Mutations of a Helical Minibinder against an Actinomycete Nitroreductase Domain Protein

The target was a nitroreductase domain-containing protein from Actinomycetes, and the sequence used may be one domain of it. The binder was a helical minibinder of 94 residues. Complex structures and binding outcomes alike were computed, not measured in the laboratory.

Target sequence: MSGPLDLATELMTSFSAPPPARAGQVRRDRPDRAGLGDTITFPVTGHPRSDLLSTLRRRHSTRFYSGEAVDARLLADVLARGLVDDADSWAAEHECCPLSLDVVAFRVDGLESGMYALDPLALSFTALAPLPPREALRDMTIQSEFCDSAAIITVTGDLEHAAETHGGHGYRMLMTRAGAAAYAAWLEAVACGLVGTVFAGFIPSSVRVPLHCDGSSRHQLFALALGTPAGANPEIGAGGTAAGHDASERR

Starting binder sequence: GRKEKLLEALDYIENFLLSIGFDDDDDDESSFFIMFMIAQVQLLKRAVKNDDVDPEEIMEVLRLLFEDFFDSDDNSEDGDPIAMALFPMLEQFS

Backbone model:
Amino acid sequence: MSGPLDLATELMTSFSAPPPARAGQVRRDRPDRAGLGDTITFPVTGHPRSDLLSTLRRRHSTRFYSGEAVDARLLADVLARGLVDDADSWAAEHECCPLSLDVVAFRVDGLESGMYALDPLALSFTALAPLPPREALRDMTIQSEFCDSAAIITVTGDLEHAAETHGGHGYRMLMTRAGAAAYAAWLEAVACGLVGTVFAGFIPSSVRVPLHCDGSSRHQLFALALGTPAGANPEIGAGGTAAGHDASERR
Amino acid sequence: GRKEKLLEALDYIENFLLSIGFDDDDDDESSFFIMFMIAQVQLLKRAVKNDDVDPEEIMEVLRLLFEDFFDSDDNSEDGDPIAMALFPMLEQFS
Repeated sequence: MSGPLDLATELMTSFSAPPPARAGQVRRDRPDRAGLGDTITFPVTGHPRSDLLSTLRRRHSTRFYSGEAVDARLLADVLARGLVDDADSWAAEHECCPLSLDVVAFRVDGLESGMYALDPLALSFTALAPLPPREALRDMTIQSEFCDSAAIITVTGDLEHAAETHGGHGYRMLMTRAGAAAYAAWLEAVACGLVGTVFAGFIPSSVRVPLHCDGSSRHQLFALALGTPAGANPEIGAGGTAAGHDASERR
Repeated sequence: GRKEKLLEALDYIENFLLSIGFDDDDDDESSFFIMFMIAQVQLLKRAVKNDDVDPEEIMEVLRLLFEDFFDSDDNSEDGDPIAMALFPMLEQFS
């Protein structure tokens, strides 16, 4: 029954003021993941970037990448933009129900291939797991070409805590924040010369163990694939048709 | 000044989008649409706050931010009602 979502919708439309009171000090624990490997920290560095208008003129979904690696410092820097924007736009929620970024690194200069937790404020990557064998790697996403990127980034959040804090709005607010953060990071990446696209994420079973995604306290919300542009950037030919099919199937 | 009034208009629009329920119970496409609308308004607010966009460029930036919503790449011929209300409000400040 989707009545709870209808009720939550009615409650949201009746609100007229911002909701500050639930933010503040109400914080469930920040569970650390057990069994973490080494942490690698990078210095802050500047990267050339294009202005917003020229970035938007170049923006498009890109699923085909060169085999070139992406610099880990650049990757951390562009991903930090998403969390900075979350803090600016969702300050109360950012503090009490933080988003997390995990990076599946295929070809990232400065890191061994593997899965990492990213702390963008510290510019650090903490090893979580090795990549699976090549056969299983191809099956981590519905569209296997995302695994040909330099890195896939997942945005995760504590869905259980979000629901406790925001009631019936919790899931949708958390999804909204995750999408906005991924989008801001994607635009920053394009401004810095990378290409990529946003998408719904890994097949859940493929990340449940290695990223500790239990679907509740650590729930995969959204994803971003990033890489370097291919020389003749071969747009997916009639690729728009494939995207349309996904939309049709959902209805 | 103009910048402050533009930011107030964008705050109003953002609050309106946040107040719209995710009314489509089973349609993740509509939920993603609302999410991207909020993200676009938030990005535009940041760009205006940081003087990253000239006033003369506001409408082109808006067009590029909302490109897919007006051009309908499938069989949807209607523009999004929220986008259709948003653009006239912002034109007053360009």

In its modelled pose, the starting binder laid its first three helices against a largely helical face of the target. Helix 2 ran through the middle. There the binder's Met35 and Ile38 met the target's Thr176, Ala39 met Ala180, and Leu43 nestled among Leu52, Tyr183 and Leu187. Further along, the binder's Arg46 formed a salt bridge with the target's Asp85. Helix 1 contributed Leu18 against the target's Trp90 and Phe22 beside Arg172. Helix 3 placed Glu57, Glu60, Leu64 and Leu65 near the target's Leu53, Leu56 and Arg57. This design was the first running best.

The first mutant carried L43N, in the middle of helix 2. The old leucine sat against the target's Leu52, Tyr183 and Leu187, an oily pocket for an oily side chain. Probably, L43N left the binder holding the target far less tightly, so the starting design remained the running best. The mutant could not be placed on the target with confidence, so no new contacts can be described. A likely reason is that asparagine, shorter and polar, was a poor substitute for leucine among those hydrophobic neighbors.

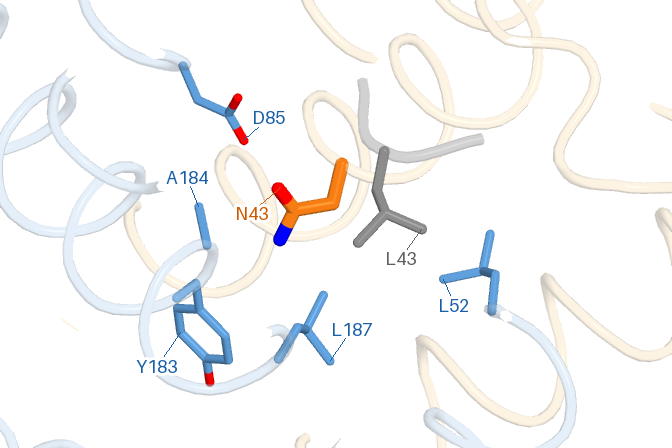
Close-up of L43N, with the old side chain in gray, the new one in orange and the target's Leu52, Asp85, Tyr183, Ala184 and Leu187 in blue. Only one of the repeated predictions is pictured each time, with dashes for its possible hydrogen bonds; a bond that most other predictions lack is treated as absent in the text.

The next mutant paired L18Y, in helix 1, with D25E, in the loop that follows. Leu18 had rested on the target's Trp90, while Asp25 had no steady contact with the target. Predicted binding by this mutant trailed that of the running best by a wide margin, and neither mutation was kept. Its pose was too uncertain to show what Tyr18 or Glu25 did. Tyrosine is bulkier than leucine and carries a hydroxyl, which may have suited the spot beside Trp90 poorly, but the pair was never separated.

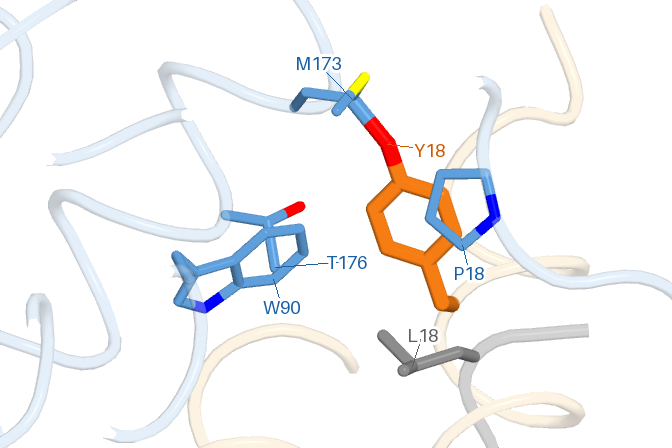
Close-up of L18Y, with the target's Pro18, Trp90, Met173 and Thr176.

Then came R46Y in helix 2 together with D52N in the loop after it. Arg46 had lain along the target's Asp85 and paired with it through a salt bridge, although the target's Arg81, of like charge, was also close. Asp52 had only grazed the target's Leu52. Relative to the running best, predicted binding deteriorated sharply, and the starting design stayed in place. No trustworthy pose emerged. Tyrosine has no positive charge to offer Asp85, so loss of the salt bridge is a reasonable suspicion, though D52N may have played a part.

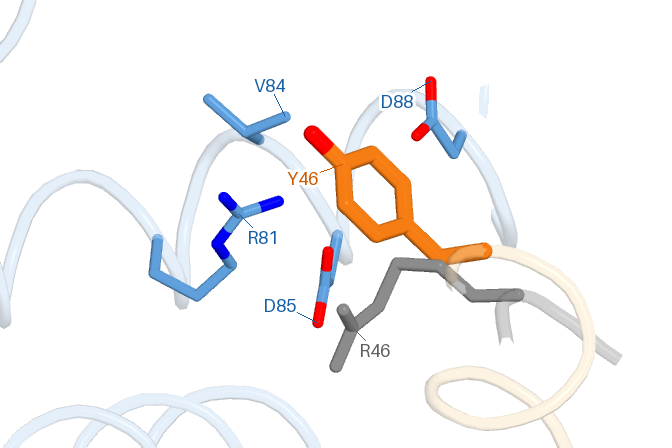
Close-up of R46Y, laid onto the earlier design's pose, with the target's Arg81, Val84, Asp85 and Asp88.

The following mutant combined D23T, near the end of helix 1, with I38S in helix 2. Asp23 had made slight contact with the target's Arg172, and Ile38 had sat against the target's Thr176. With both mutations made, binding would probably be badly compromised, and the running best did not change. The model gave no dependable placement. Serine is smaller and more polar than isoleucine and would cover less of the target, which may explain part of the loss; the share due to D23T is unknown.

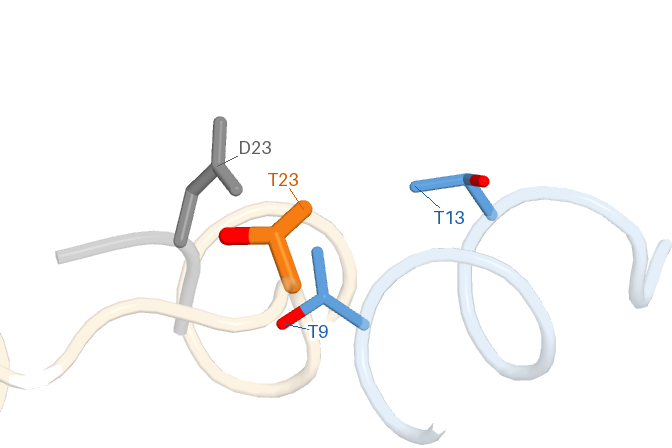
Close-up of D23T, laid onto the earlier design's pose, with the target's Thr9 and Thr13.

D23N then tested position 23 by itself, again starting from an aspartate that only brushed the target's Arg172. In this mutant the predicted bond with the target was about as strong as in the running best, and the starting design was retained. The binder shifted somewhat, and Asn23 came lightly against the target's His169 instead. Asparagine is close to aspartate in size but uncharged, so the negative charge here seems to have mattered little.

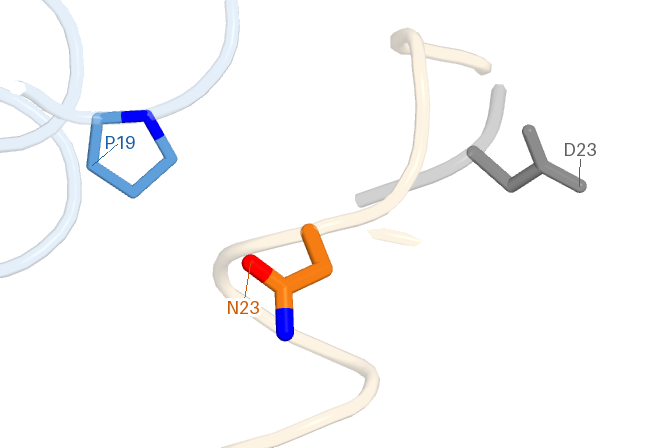
Close-up of D23N, with the old binder laid onto the new pose and the target's Pro19 drawn.

F22N changed the neighboring residue in helix 1. Phe22 had lain against the target's Arg172, and its backbone had also formed a hydrogen bond to that residue. With F22N introduced, binding was expected to weaken, and the mutation was dropped. The pose shifted: Asn22 now touched the target's His169, the binder's Ser31 lost its hydrogen bond to Arg172, and the binder's Arg46 moved away from Arg81. Asparagine's smaller, polar side chain probably could not replace the broad surface of phenylalanine.

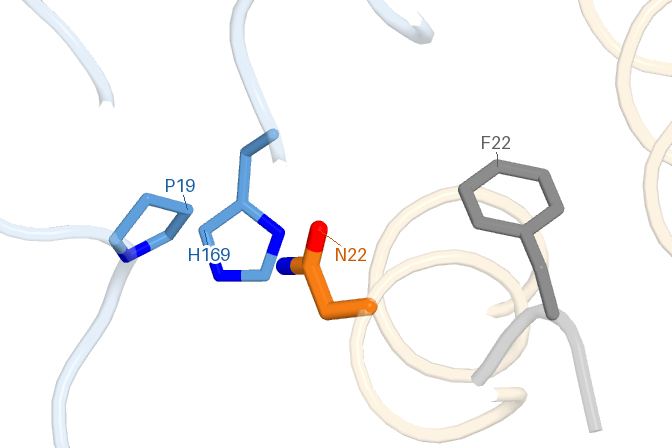
Close-up of F22N, with the old binder laid onto the new pose and the target's Pro19 and His169.

The next mutant joined F32Q, in helix 2, to L65Y, in helix 3. Phe32 had no steady contact with the target at this stage, whereas Leu65 sat against the target's Leu56. Probably, the two mutations together left the binder gripping the target less tightly, and the running best stood. The predicted placement was too unsure to interpret. The bulkier tyrosine may have fitted less well beside Leu56, but nothing here separates its effect from that of F32Q.

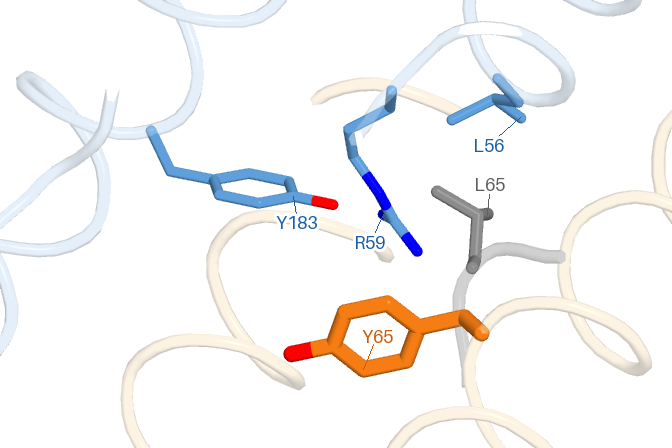
Close-up of L65Y, laid onto the earlier design's pose, with the target's Leu56, Arg59 and Tyr183.

S19A, in helix 1, was then tried with L64N, in helix 3. Ser19 had no steady contact with the target. Leu64 covered the target's Leu56, and its backbone made a hydrogen bond to the target's Arg59. Predicted binding by this mutant fell far short of that of the running best, so both residues were restored. No firm pose was available. The likelier culprit is the polar asparagine, which would make a weaker partner for Leu56, although S19A was not tested alone.

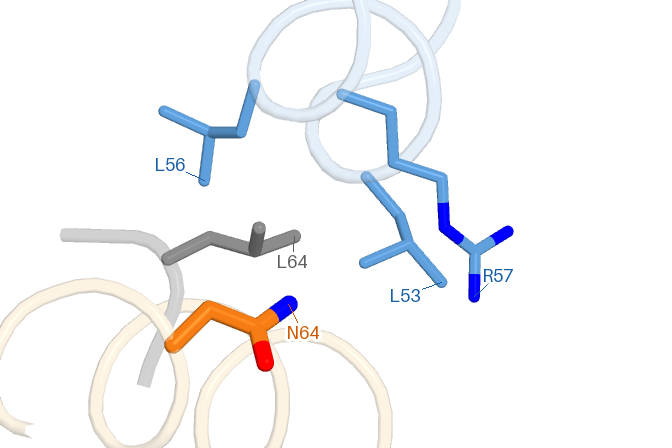
Close-up of L64N, laid onto the earlier design's pose, with the target's Leu53, Leu56 and Arg57.

Position 22 came up again with F22V. The phenylalanine was still the one lying against the target's Arg172, with its backbone hydrogen-bonded there. Relative to the running best, predicted binding deteriorated, and Phe22 was kept. The mutant's pose was not reliable enough to read. Valine is hydrophobic but much smaller than phenylalanine, so lost bulk is a plausible cause.

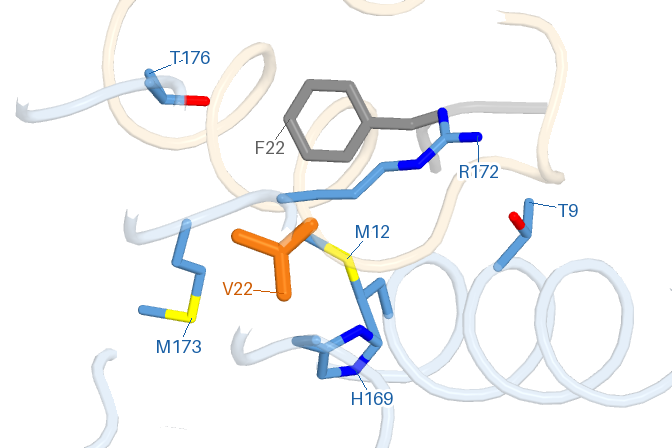
Close-up of F22V, laid onto the earlier design's pose, with the target's Thr9, Met12, His169, Arg172, Met173 and Thr176.

Two helix 2 residues changed together in the next mutant, Q40D and L43K. Gln40 had rested on the target's Tyr183, and Leu43 occupied its place among Leu52, Tyr183 and Leu187. With these mutations, binding would probably be improved, and the double mutant became the running best. Asp40 kept its contact with Tyr183 and added a hydrogen bond to it. Lys43 stayed against Leu52 and Leu187, reached Ala184, and formed salt bridges with the target's Asp85 and Glu188. The shifted pose also brought the binder's Phe32 onto Phe199 and Met35 onto Gly179 and Phe222, while the hydrogen bonds from Ser31 and from the backbone of Leu64 were lost. Lysine's positive charge suits the two acidic residues, but the gain belongs to the pair.

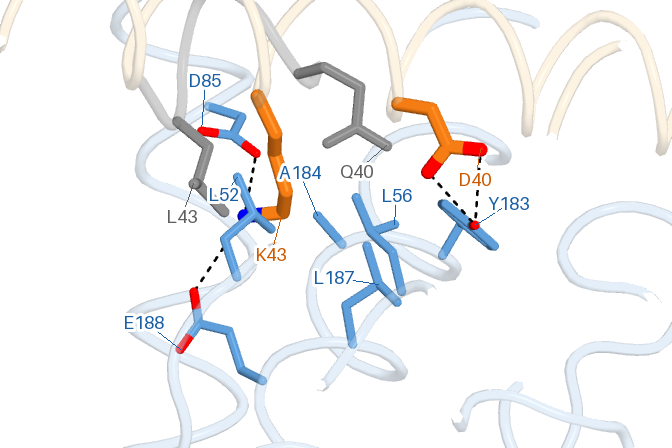
Close-up of L43K and Q40D, with the target's Leu52, Leu56, Asp85, Tyr183, Ala184, Leu187 and Glu188.

D68S, made on this new running best, lay in helix 4, where Asp68 had no steady contact with the target. In this mutant the predicted bond with the target was about as strong as before, and the running best was left as it was. Ser68 made no steady contact either. Small changes appeared elsewhere, with the backbone of Phe22 bonding to the target's Thr176 and the binder's Asp24 meeting Tyr171. A position this far from the interface would be expected to have little influence.

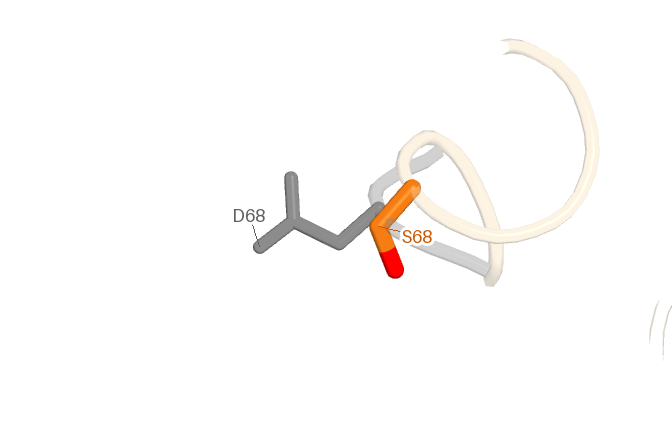
Close-up of D68S, with the old binder laid onto the new pose and no target residue close enough to be drawn.

Next, F32M in helix 2 was combined with E60Q in helix 3. In the running best, Phe32 touched the target's Phe199, Ala200 and Phe222, and Glu60 made only slight contact with Arg57. With both introduced, binding was expected to improve, and this mutant was carried forward. Met32 now met Val198, Phe199 and Phe222, while Gln60 formed a hydrogen bond to Arg57. The pose moved again: the binder's Phe33 reached Arg251 and its Leu44 reached Leu56, but contacts with Trp90 from Ile38 and Gln42 disappeared. Methionine's flexible, hydrophobic side chain may have adapted well to this nonpolar patch, though the two mutations cannot be credited separately.

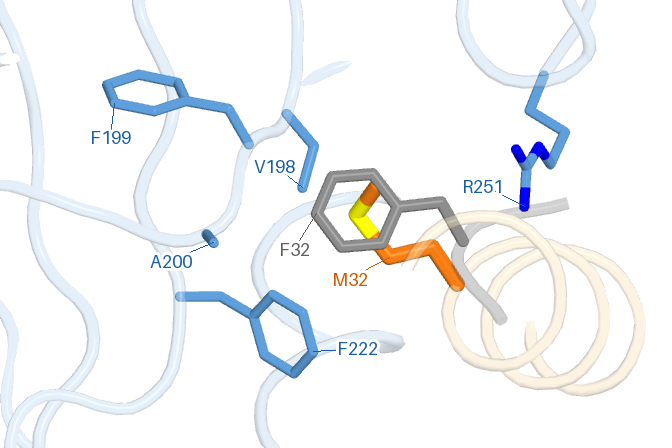
Close-up of F32M, with the target's Val198, Phe199, Ala200, Phe222 and Arg251.

M35R replaced a central residue of helix 2. Met35 was surrounded by the target's Met175, Thr176, Gly179 and Phe222. Probably, M35R left the binder holding the target much less tightly, and the running best kept its methionine. In the shifted pose Arg35 touched only Met175, and the binder's Phe33 let go of Arg251. Placing a charged side chain in a mostly nonpolar setting, without a salt bridge to repay it, is the likely problem.

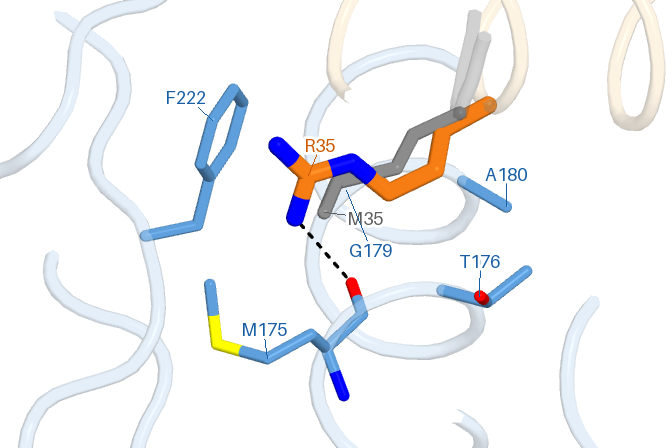
Close-up of M35R, with the target's Met175, Thr176, Gly179, Ala180 and Phe222.

F36Q, one turn from position 40 on helix 2, was tested alone. Phe36 had lain against the target's Tyr183, Trp186 and Val198. Predicted binding by the mutant surpassed that of the running best, and F36Q was kept. Gln36 held on to Tyr183 and gained Arg59, giving up Trp186 and Val198. Nearby, the binder's Asp40 exchanged its contacts with Tyr183 for Leu56 and a salt bridge with Arg59, and Met35 gained Tyr183. A polar side chain probably sits more comfortably beside Arg59 than a phenylalanine would.

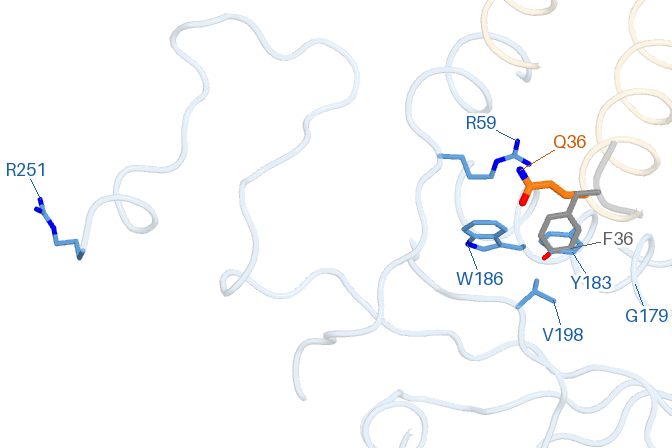
Close-up of F36Q, with the target's Arg59, Gly179, Tyr183, Trp186, Val198 and Arg251.

The last mutant paired F22L in helix 1 with M35L in helix 2. In the running best, the backbone of Phe22 was hydrogen-bonded to the target's Arg172, and Met35 touched Thr176, Gly179, Tyr183 and Phe222. Relative to the running best, predicted binding persisted essentially unchanged, so neither mutation was adopted. Leu22 contacted Met175 in place of that hydrogen bond, and Leu35 kept all four of methionine's contacts. Leucine and methionine are both hydrophobic and similar in size, which fits the even result at position 35.

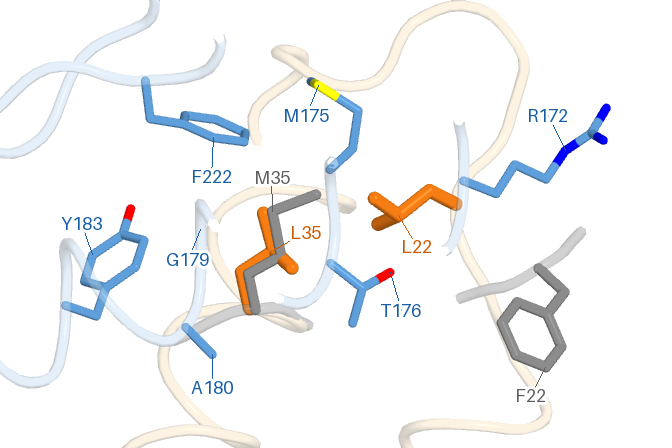
Close-up of M35L and F22L, with the target's Arg172, Met175, Thr176, Gly179, Ala180, Tyr183 and Phe222.

The overall best was therefore the mutant that added F36Q to Q40D, L43K, F32M and E60Q. It was predicted to bind far better than the starting design, with a confidently modelled interface.

Final binder sequence: GRKEKLLEALDYIENFLLSIGFDDDDDDESSMFIMQMIADVQKLKRAVKNDDVDPEEIMQVLRLLFEDFFDSDDNSEDGDPIAMALFPMLEQFS

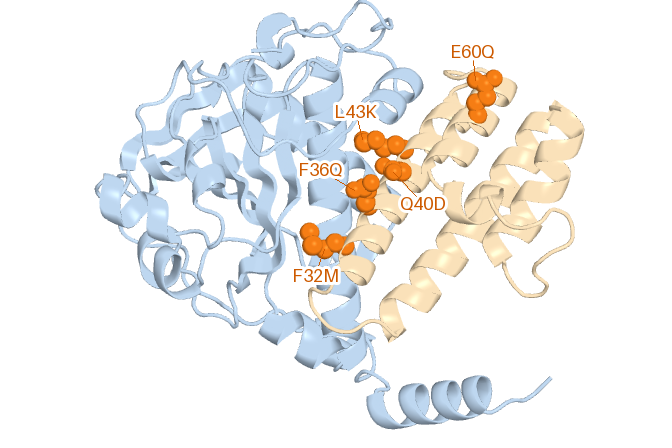
The whole final complex, with the target in pale blue, the binder in pale orange and the side chains that differ from the start as orange spheres.

What the predictions favor for this target is a helix 2 that changes character along its length. Near the target's Thr176, Gly179, Val198, Phe199 and Phe222, the binder wants flexible hydrophobic residues: Met35 served well, leucine appeared tolerable there, and arginine was strongly disfavored. Met32 fits the same pattern, though it arrived with E60Q. Beside Arg59 and Tyr183, polar Gln36 was favored over phenylalanine, and Asp40 can pair with Arg59. Facing the target's acidic Asp85, Asp88 and Glu188, positive charge at positions 43 and 46 looks useful; Lys43 came in with Q40D, and Arg46 was lost only alongside D52N. Asparagine at 43, with neither leucine's oily bulk nor lysine's charge, is best avoided. On helix 1, position 22 favored a large hydrophobic side chain over asparagine or valine, with leucine apparently acceptable. On helix 3, Leu64 is probably worth keeping near Leu56 and Arg57, and Gln60 can bond to Arg57, but both lessons rest on paired mutations. Positions 23 and 68 accepted the single substitutions tried, so they offer freedom more than gain.